Nanobody substitutions against ribosomal protein bL27m

The starting design is a 114-residue nanobody, modelled with its CDR loops and part of its framework against the large ribosomal subunit protein bL27m. All structures and binding changes here are computed rather than measured.

Target sequence: MATKKSGGSSRNGRDSKGRRLGVKLFGGEYATIGSIIVRQRGTKILPYKNVGLGRDHTIFALKEGIVSYYKDKTKTYVSIV

Starting design: QVQLVESGGGLVQAGGSLRLSCAASGSISDANLTGWYRQAPGKQRELVAAIFWDGRLEYADSVKGRFTLSRDNAKNTVYLQMNSLKPEDTAVYYCNVVELDSYWGQGTQVTVSS

Here is the predicted structure of the unmutated complex.
């Protein structure tokens, strides 16, 4: 639930992108098809298996299942398993 | 808000073809994903074919070379041409559009007899 300041004109993408970016489903959580997993400005987290990348770099689930994050040396990926 | 209506399913012999259509009640040109899922009895719903917002096409490995996804944005309709059908393709096929929410059709049965 949003808990910060309420601002009338901030209902558009500014609040959604500037203040509410971040991981929306953490590792181990359940996703349904179409669930938002990550909102981000760039591709800090990359899509891997069973996820899609939206126009605004949002990562969403293509499959029902458990969210799983994997880090290699330099990059973080997310999948649905 | 967006309503999706599938058509074109039915019974067909192995090796045959079917063309599925999905008519949307509104524009689908800006969707993050437009495509088809299928679900066989006792199995999880799986992606068959999708067009992403950037125009990229994805196909399940099991249907590559046999199925072709296309979209007509002027008619808000997406099509799945299914050739060389196999009994393993038997399933309910669902149209899916992802925008802010994920929208689904009611499904159309495809049955492929051997």
């Amino acid at each position: 639930m949003a808990t910060k300041k309420s601002g009338g004109s901030s209902r558009n993408g500014r609040d959604s992108k500037g203040r509410r970016l971040g991981v929306k489903l953490f590792g181990g959580e359940y996703a349904t098809i179409g669930s938002i997993i990550v909102r981000q400005r760039g591709t800090k987290i990359l899509p891997y298996k069973n996820v899609g990348l939206g126009r605004d770099h949002t990562i969403f689930a293509l499959k029902e299942g458990i969210v799983s994050y994997y880090k290699d040396k330099t990059k973080t990926y997310v999948s649905i398993v | 808000q967006v309503q999706l209506v599938e058509s074109g399913g039915g019974l067909v012999q192995a090796g045959g073809s079917l063309r599925l259509s999905c008519a949307a009640s509104g524009s689908i040109s800006d969707a993050n994903l437009t495509g088809w899922y299928r679900q066989a009895p006792g199995k999880q719903r799986e992606l068959v074919a999708a067009i992403f917002w950037d125009g990229r096409l994805e196909y399940a490995d099991s249907v590559k070379g046999r199925f072709t996804l296309s979209r007509d944005n002027a008619k808000n309709t997406v099509y799945l041409q299914m050739n060389s059908l196999k009994p393993e393709d038997t399933a309910v096929y669902y149209c899916n559009v992802v925008e802010l929410d994920s929208y689904w059709g009611q499904g159309t049965q495809v049955t492929v007899s051997s």

Numbering runs sequentially along each chain, not by an antibody scheme. The binder's N32, L33 and V98 gather around the target's F60, a strand residue. N32 and W53 lie against target G54 and hydrogen bond to the backbone of target R55 and L53, respectively. Framework residues Y37, R45 and W104 cover the target's loop residue I33, while binder Y37 and F52 meet target L62, with Y37 also bonding to its backbone.

The first mutant combines D to I at position 30 in CDR1 with S to E at position 102 in CDR3. D30 grazes the target's R55, and S102 its I33 and G34. The variant is predicted to fall far short of the starting design. No reliable pose emerges. Losing an acid near an arginine or gaining one near a nonpolar spot could each be responsible.

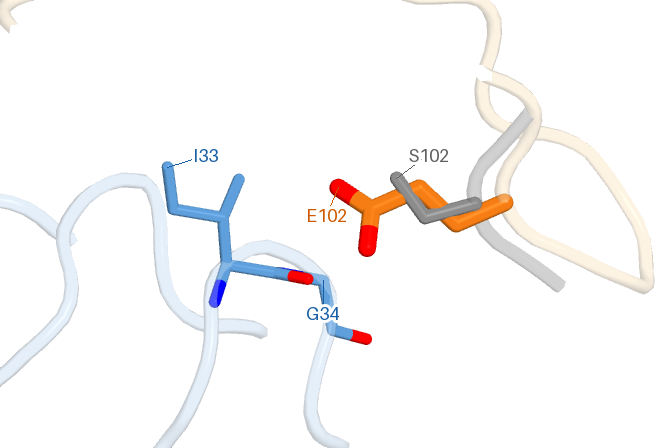
S to E at position 102, overlaid on the earlier pose near target I33 and G34, with the old side chain gray, the new one orange and target residues blue. Dashes in these pictures mark polar contacts in a single prediction; the description keeps to bonds found in a majority of the models.

Next is L to E at position 100 in CDR3, where the leucine has no lasting contact with the target. The prediction is a better binder, and it becomes the current lead. E100 lightly touches target I36 and R39, so the gain plausibly comes from bringing a negative charge near an arginine.

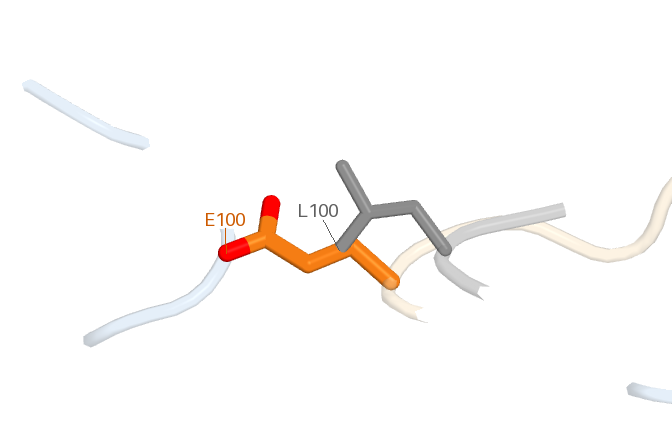
L to E at position 100, with no target residue near enough to draw.

V to A at position 98 trims a CDR3 side chain that rests on target F60. Predicted binding strength seems level with the current lead, which stays. A98 only brushes F60, and a salt bridge that the lead makes from binder D30 to target R55 disappears. Apparently neither contact is essential.

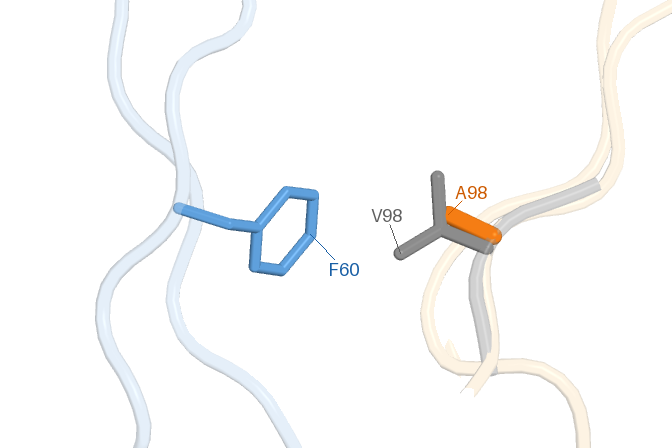
V to A at position 98, beside target F60.

Another mutant pairs N to L at position 32 in CDR1 with S to R at position 102. N32 sits against target G54 and F60 and bonds to the R55 backbone, while S102 skims target I33 and G34. The expected effect is much weaker binding. The complex has no dependable pose. Leucine cannot form a side-chain hydrogen bond and arginine needs far more room than serine, but the pair does not separate these possibilities.

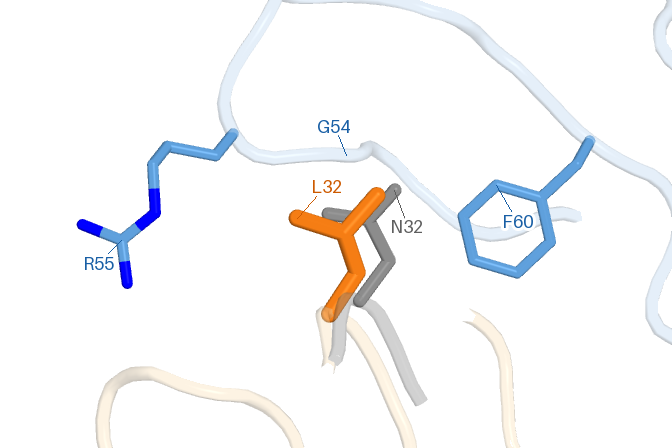
N to L at position 32, overlaid on the earlier pose with target G54, R55 and F60.

L to Y at position 33 in CDR1 comes with V to T at position 98, changing two residues that lean on target F60. Together they are predicted to impair binding severely. Both still contact F60, but Y33 also reaches target L62, and binder Y37 loses its packing there. The larger ring may displace Y37, although the polar threonine could also contribute.

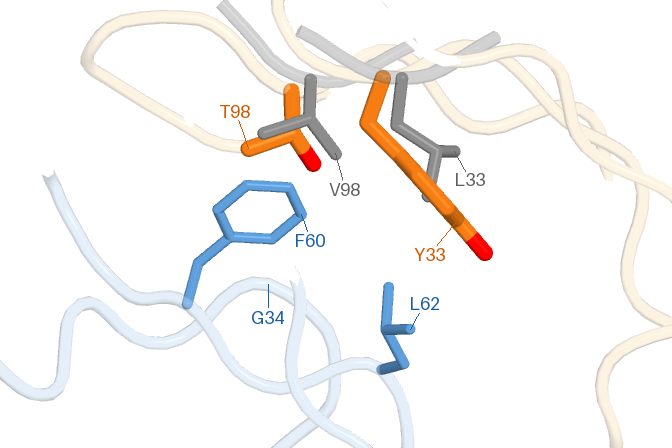
L to Y at position 33 and V to T at position 98, with target G34, F60 and L62.

L to V at position 33 is then paired with F to Y at position 52 in CDR2. L33 lies on target F60, and F52 on target L62. This variant is modelled to underperform the current lead by a wide margin. Its placement is uncertain, so a shortened side chain and an added hydroxyl on a hydrophobic patch are both only suspects.

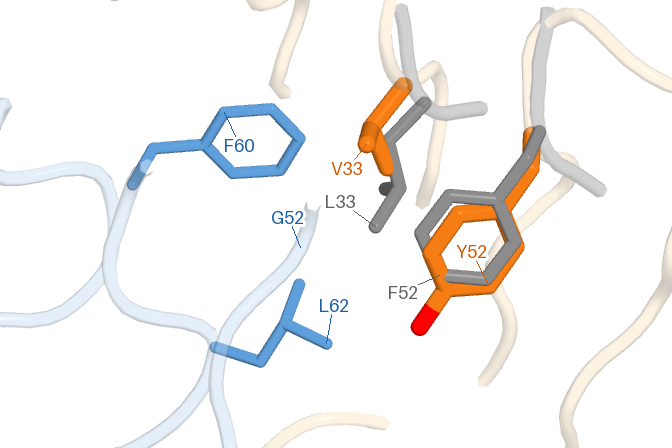
L to V at position 33 and F to Y at position 52, with target G52, F60 and L62.

E to L at position 58 alters a CDR2 residue at the fringe of target L62. The prediction is essentially no change in binding, and the lead is kept. L58 makes the same glancing contact, while binder F52 loses its packing on L62. Extra hydrophobicity here seems to buy nothing.

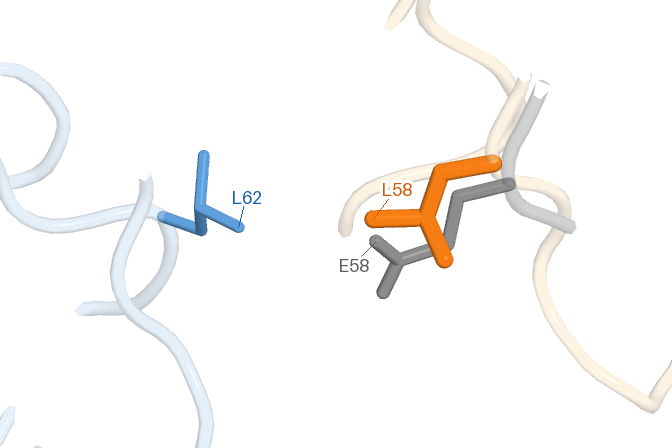
E to L at position 58, near target L62.

E to Q at position 58 replaces that same lightly touching acid with an amide. Predicted binding is stronger than for the current lead, and Q58 is carried forward alongside E100. The contact with target L62 remains faint and does not explain the gain. Since leucine also removes the charge, a neutral but polar side chain may be what suits this edge.

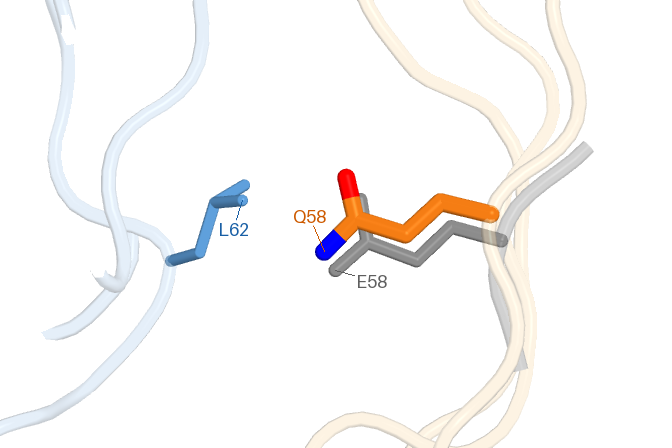
E to Q at position 58, near target L62.

N to S at position 96 shortens a CDR3 residue with no persistent target contact. Binding is expected to get neither stronger nor weaker, so the lead is unchanged. S96 also stays clear of the target, which fits the neutral result.

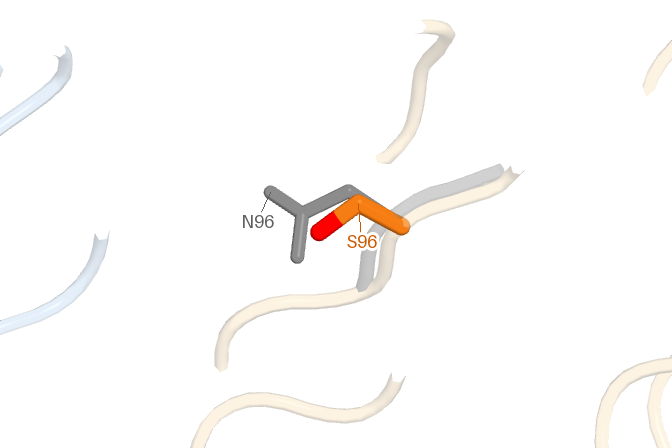
N to S at position 96, with no target residue within drawing range.

N to S at position 96 returns with V to I at position 98, pairing the noncontacting site with one that touches target F60. Introduced together, they improve predicted binding, and both enter the current lead. S96 still makes no steady contact, whereas I98 keeps F60 and adds target G34. Because S96 alone is neutral, isoleucine's extra reach is the likelier cause, though it is not tested without S96.

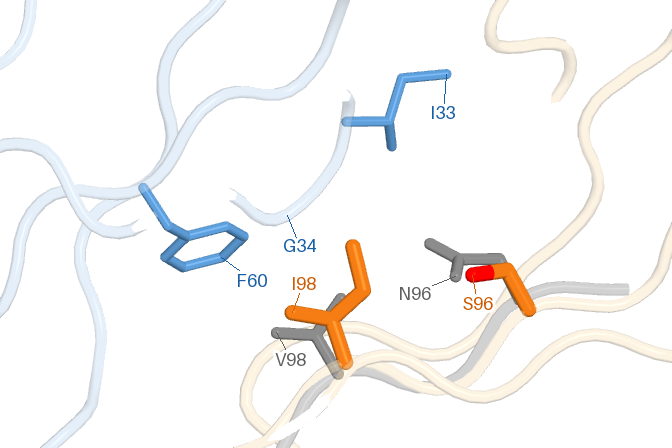
V to I at position 98 and N to S at position 96, with target I33, G34 and F60.

S to R at position 102 now appears alone, replacing the serine that skims target I33 and G34. Its predicted binding falls well below that of the current lead. No trustworthy pose is found. This substitution could by itself account for the earlier result with L32, and it suggests that a long, charged side chain fits poorly beside this loop.

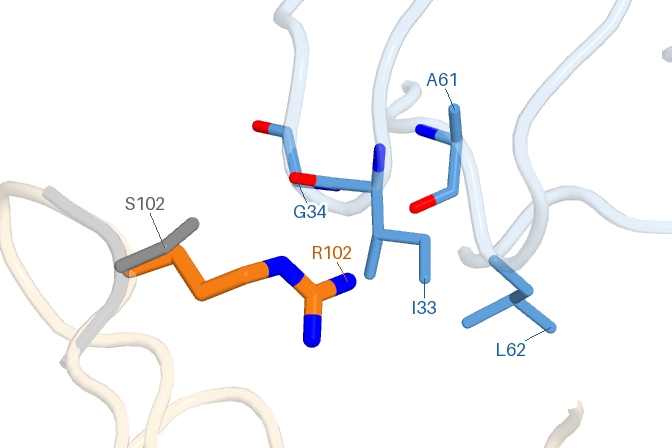
S to R at position 102, overlaid on the earlier pose with target I33, G34, A61 and L62.

D to N at position 54 neutralizes a CDR2 residue that does not consistently reach the target. The computed result is about the same binding, and the substitution is not kept. N54 remains out of contact, so charge at this site appears to matter little.

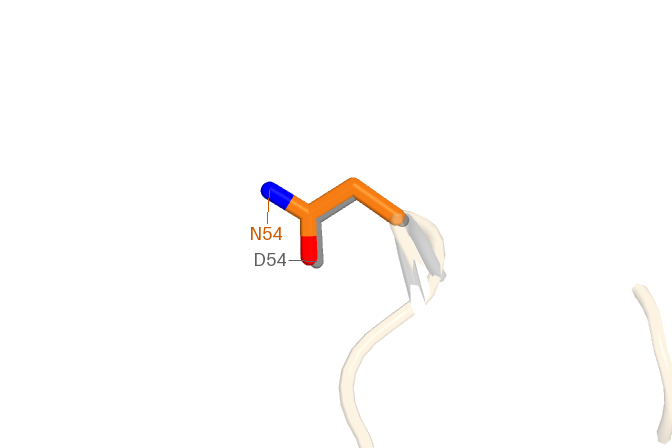
D to N at position 54, with no target residue close enough to show.

F to W at position 52 enlarges a ring that, in the current lead, spans target F60 and L62. Binding strength is predicted to be lower. W52 keeps both contacts and adds target G52, but binder L33 comes off F60. The indole probably gains its reach at the expense of that neighbor.

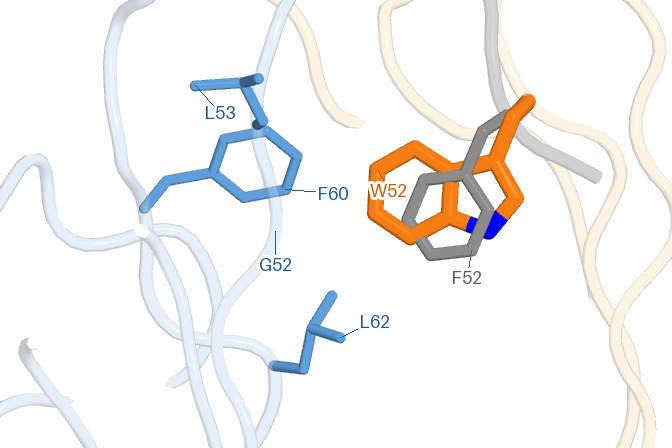
F to W at position 52, with target G52, L53, F60 and L62.

N to L at position 32, on its own, replaces the residue that meets target G54, F60 and the R55 backbone. The predicted effect is that binding gets much weaker. L32 retains F60 but loses G54 and the hydrogen bond, and a new bond from binder S102 to the target's I33 backbone does not compensate. With the two side chains similar in size, the missing amide is the likely reason.

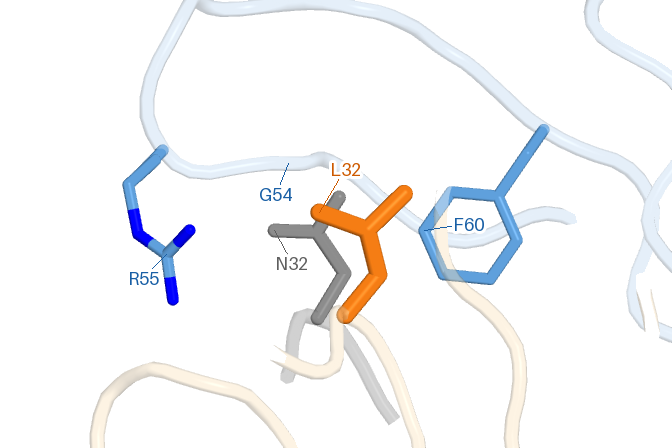
N to L at position 32, with target G54, R55 and F60.

L to R at position 33 puts a charge where leucine rests on target F60. In this binder, it sharply impairs predicted binding. No convincing pose results, plausibly because a long, charged side chain is hard to accommodate in the hydrophobic cluster.

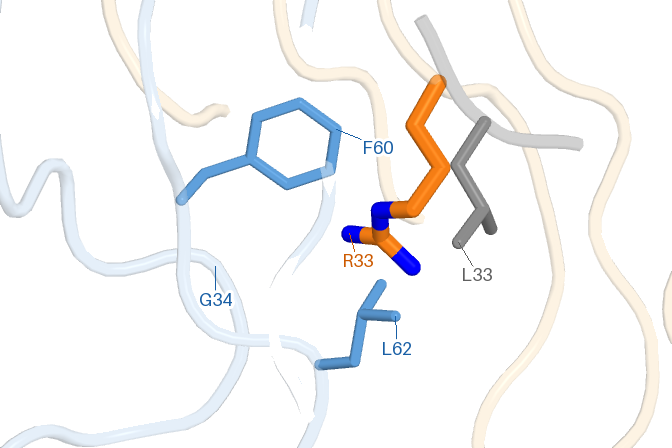
L to R at position 33, with target G34, F60 and L62.

L to Y at position 33 is next combined with S to N at position 102. The old residues sit on target F60 and at the edge of target I33 and G34, respectively. The variant is predicted to trail the current lead badly. N102 bonds to the I33 backbone and presses on G34, while Y33 touches F60 and L62, and binder Y37 again loses its packing on L62. That recurring loss points toward tyrosine, but neither substitution is isolated.

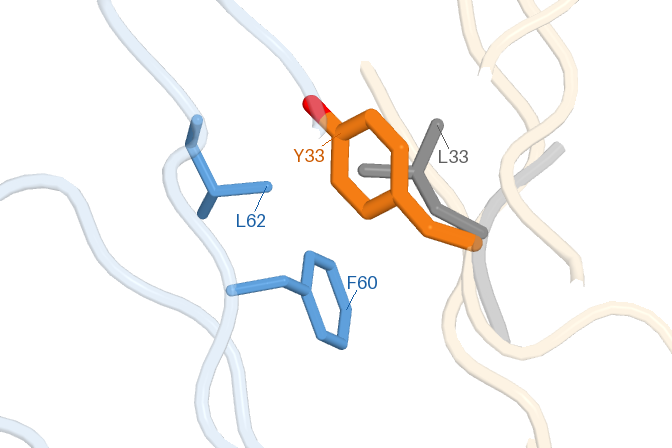
L to Y at position 33, with target F60 and L62.

I to F at position 98 places a ring where isoleucine contacts target G34 and F60. The forecast is no appreciable change in binding, so I98 stays. F98 keeps both contacts and adds target I33. The site evidently has room for a ring, but the added contact brings no clear benefit.

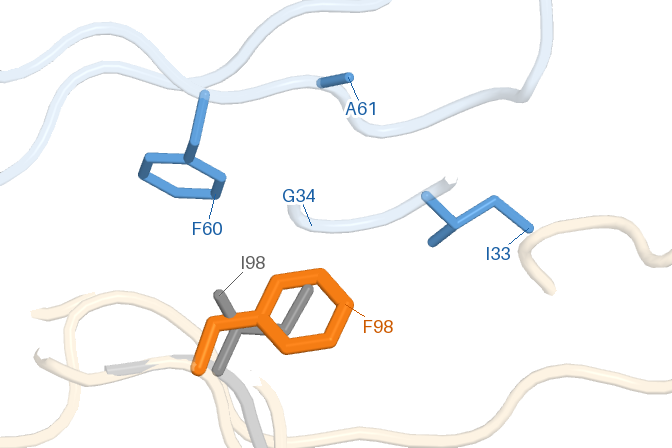
I to F at position 98, with target I33, G34, F60 and A61.

L to G at position 33 removes the side chain lying on target F60. Modelled binding is far weaker than for the current lead. G33 has no stable target contact, and binder I98 loses target G34, although E100 settles against target I36. Glycine probably leaves a cavity and loosens the loop. Taken with the other substitutions here, this suggests a need for both leucine's size and its nonpolar character.

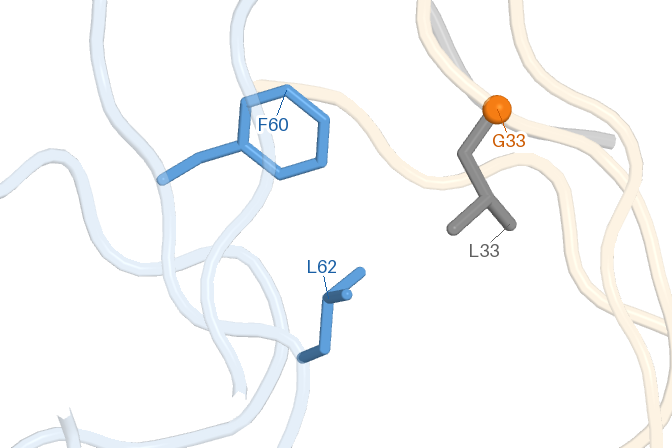
L to G at position 33, with target F60 and L62.

The best design overall carries E to Q at position 58, N to S at position 96, V to I at position 98 and L to E at position 100. It is predicted to bind far better than the start, with a confidently modelled interface.

Final design: QVQLVESGGGLVQAGGSLRLSCAASGSISDANLTGWYRQAPGKQRELVAAIFWDGRLQYADSVKGRFTLSRDNAKNTVYLQMNSLKPEDTAVYYCSVIEEDSYWGQGTQVTVSS

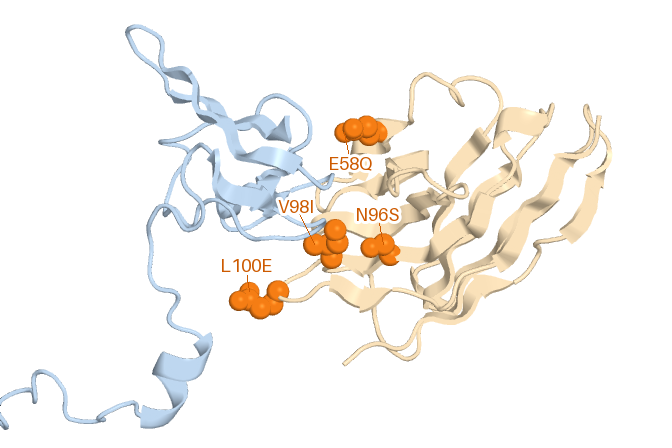
The final complex, with the target pale blue, the binder pale orange and side chains that differ from the start as orange spheres.

Against this target, the predictions favor a closely fitted hydrophobic center on F60, L62 and I33. Binder L33 and F52 suit the F60 and L62 patch, while Y37, R45 and W104, never varied here, cover target I33. Binder position 98 is more forgiving, with isoleucine or phenylalanine reaching target G34 and F60 about equally well.

Around that center, the predictions favor polar partners. Binder N32 supplies an amide for the target's R55 backbone, and W53 and Y37 bond to the backbone of target L53 and L62. In the final model, binder E100 forms salt bridges with target R19 and R39, D30 pairs with target R55, and Q44 bonds to the backbone of target E64. Glutamine is preferred at binder position 58, while the substitutions at 54 and 96 matter little alone.

The changes to avoid, on these predictions, are leucine at binder position 32, shrinking or charging L33, tryptophan at 52 and arginine at 102. Tyrosine at 33 is also suspect, though seen only in pairs. Extra contacts tend not to help when an established neighbor loses its hold on target F60 or L62.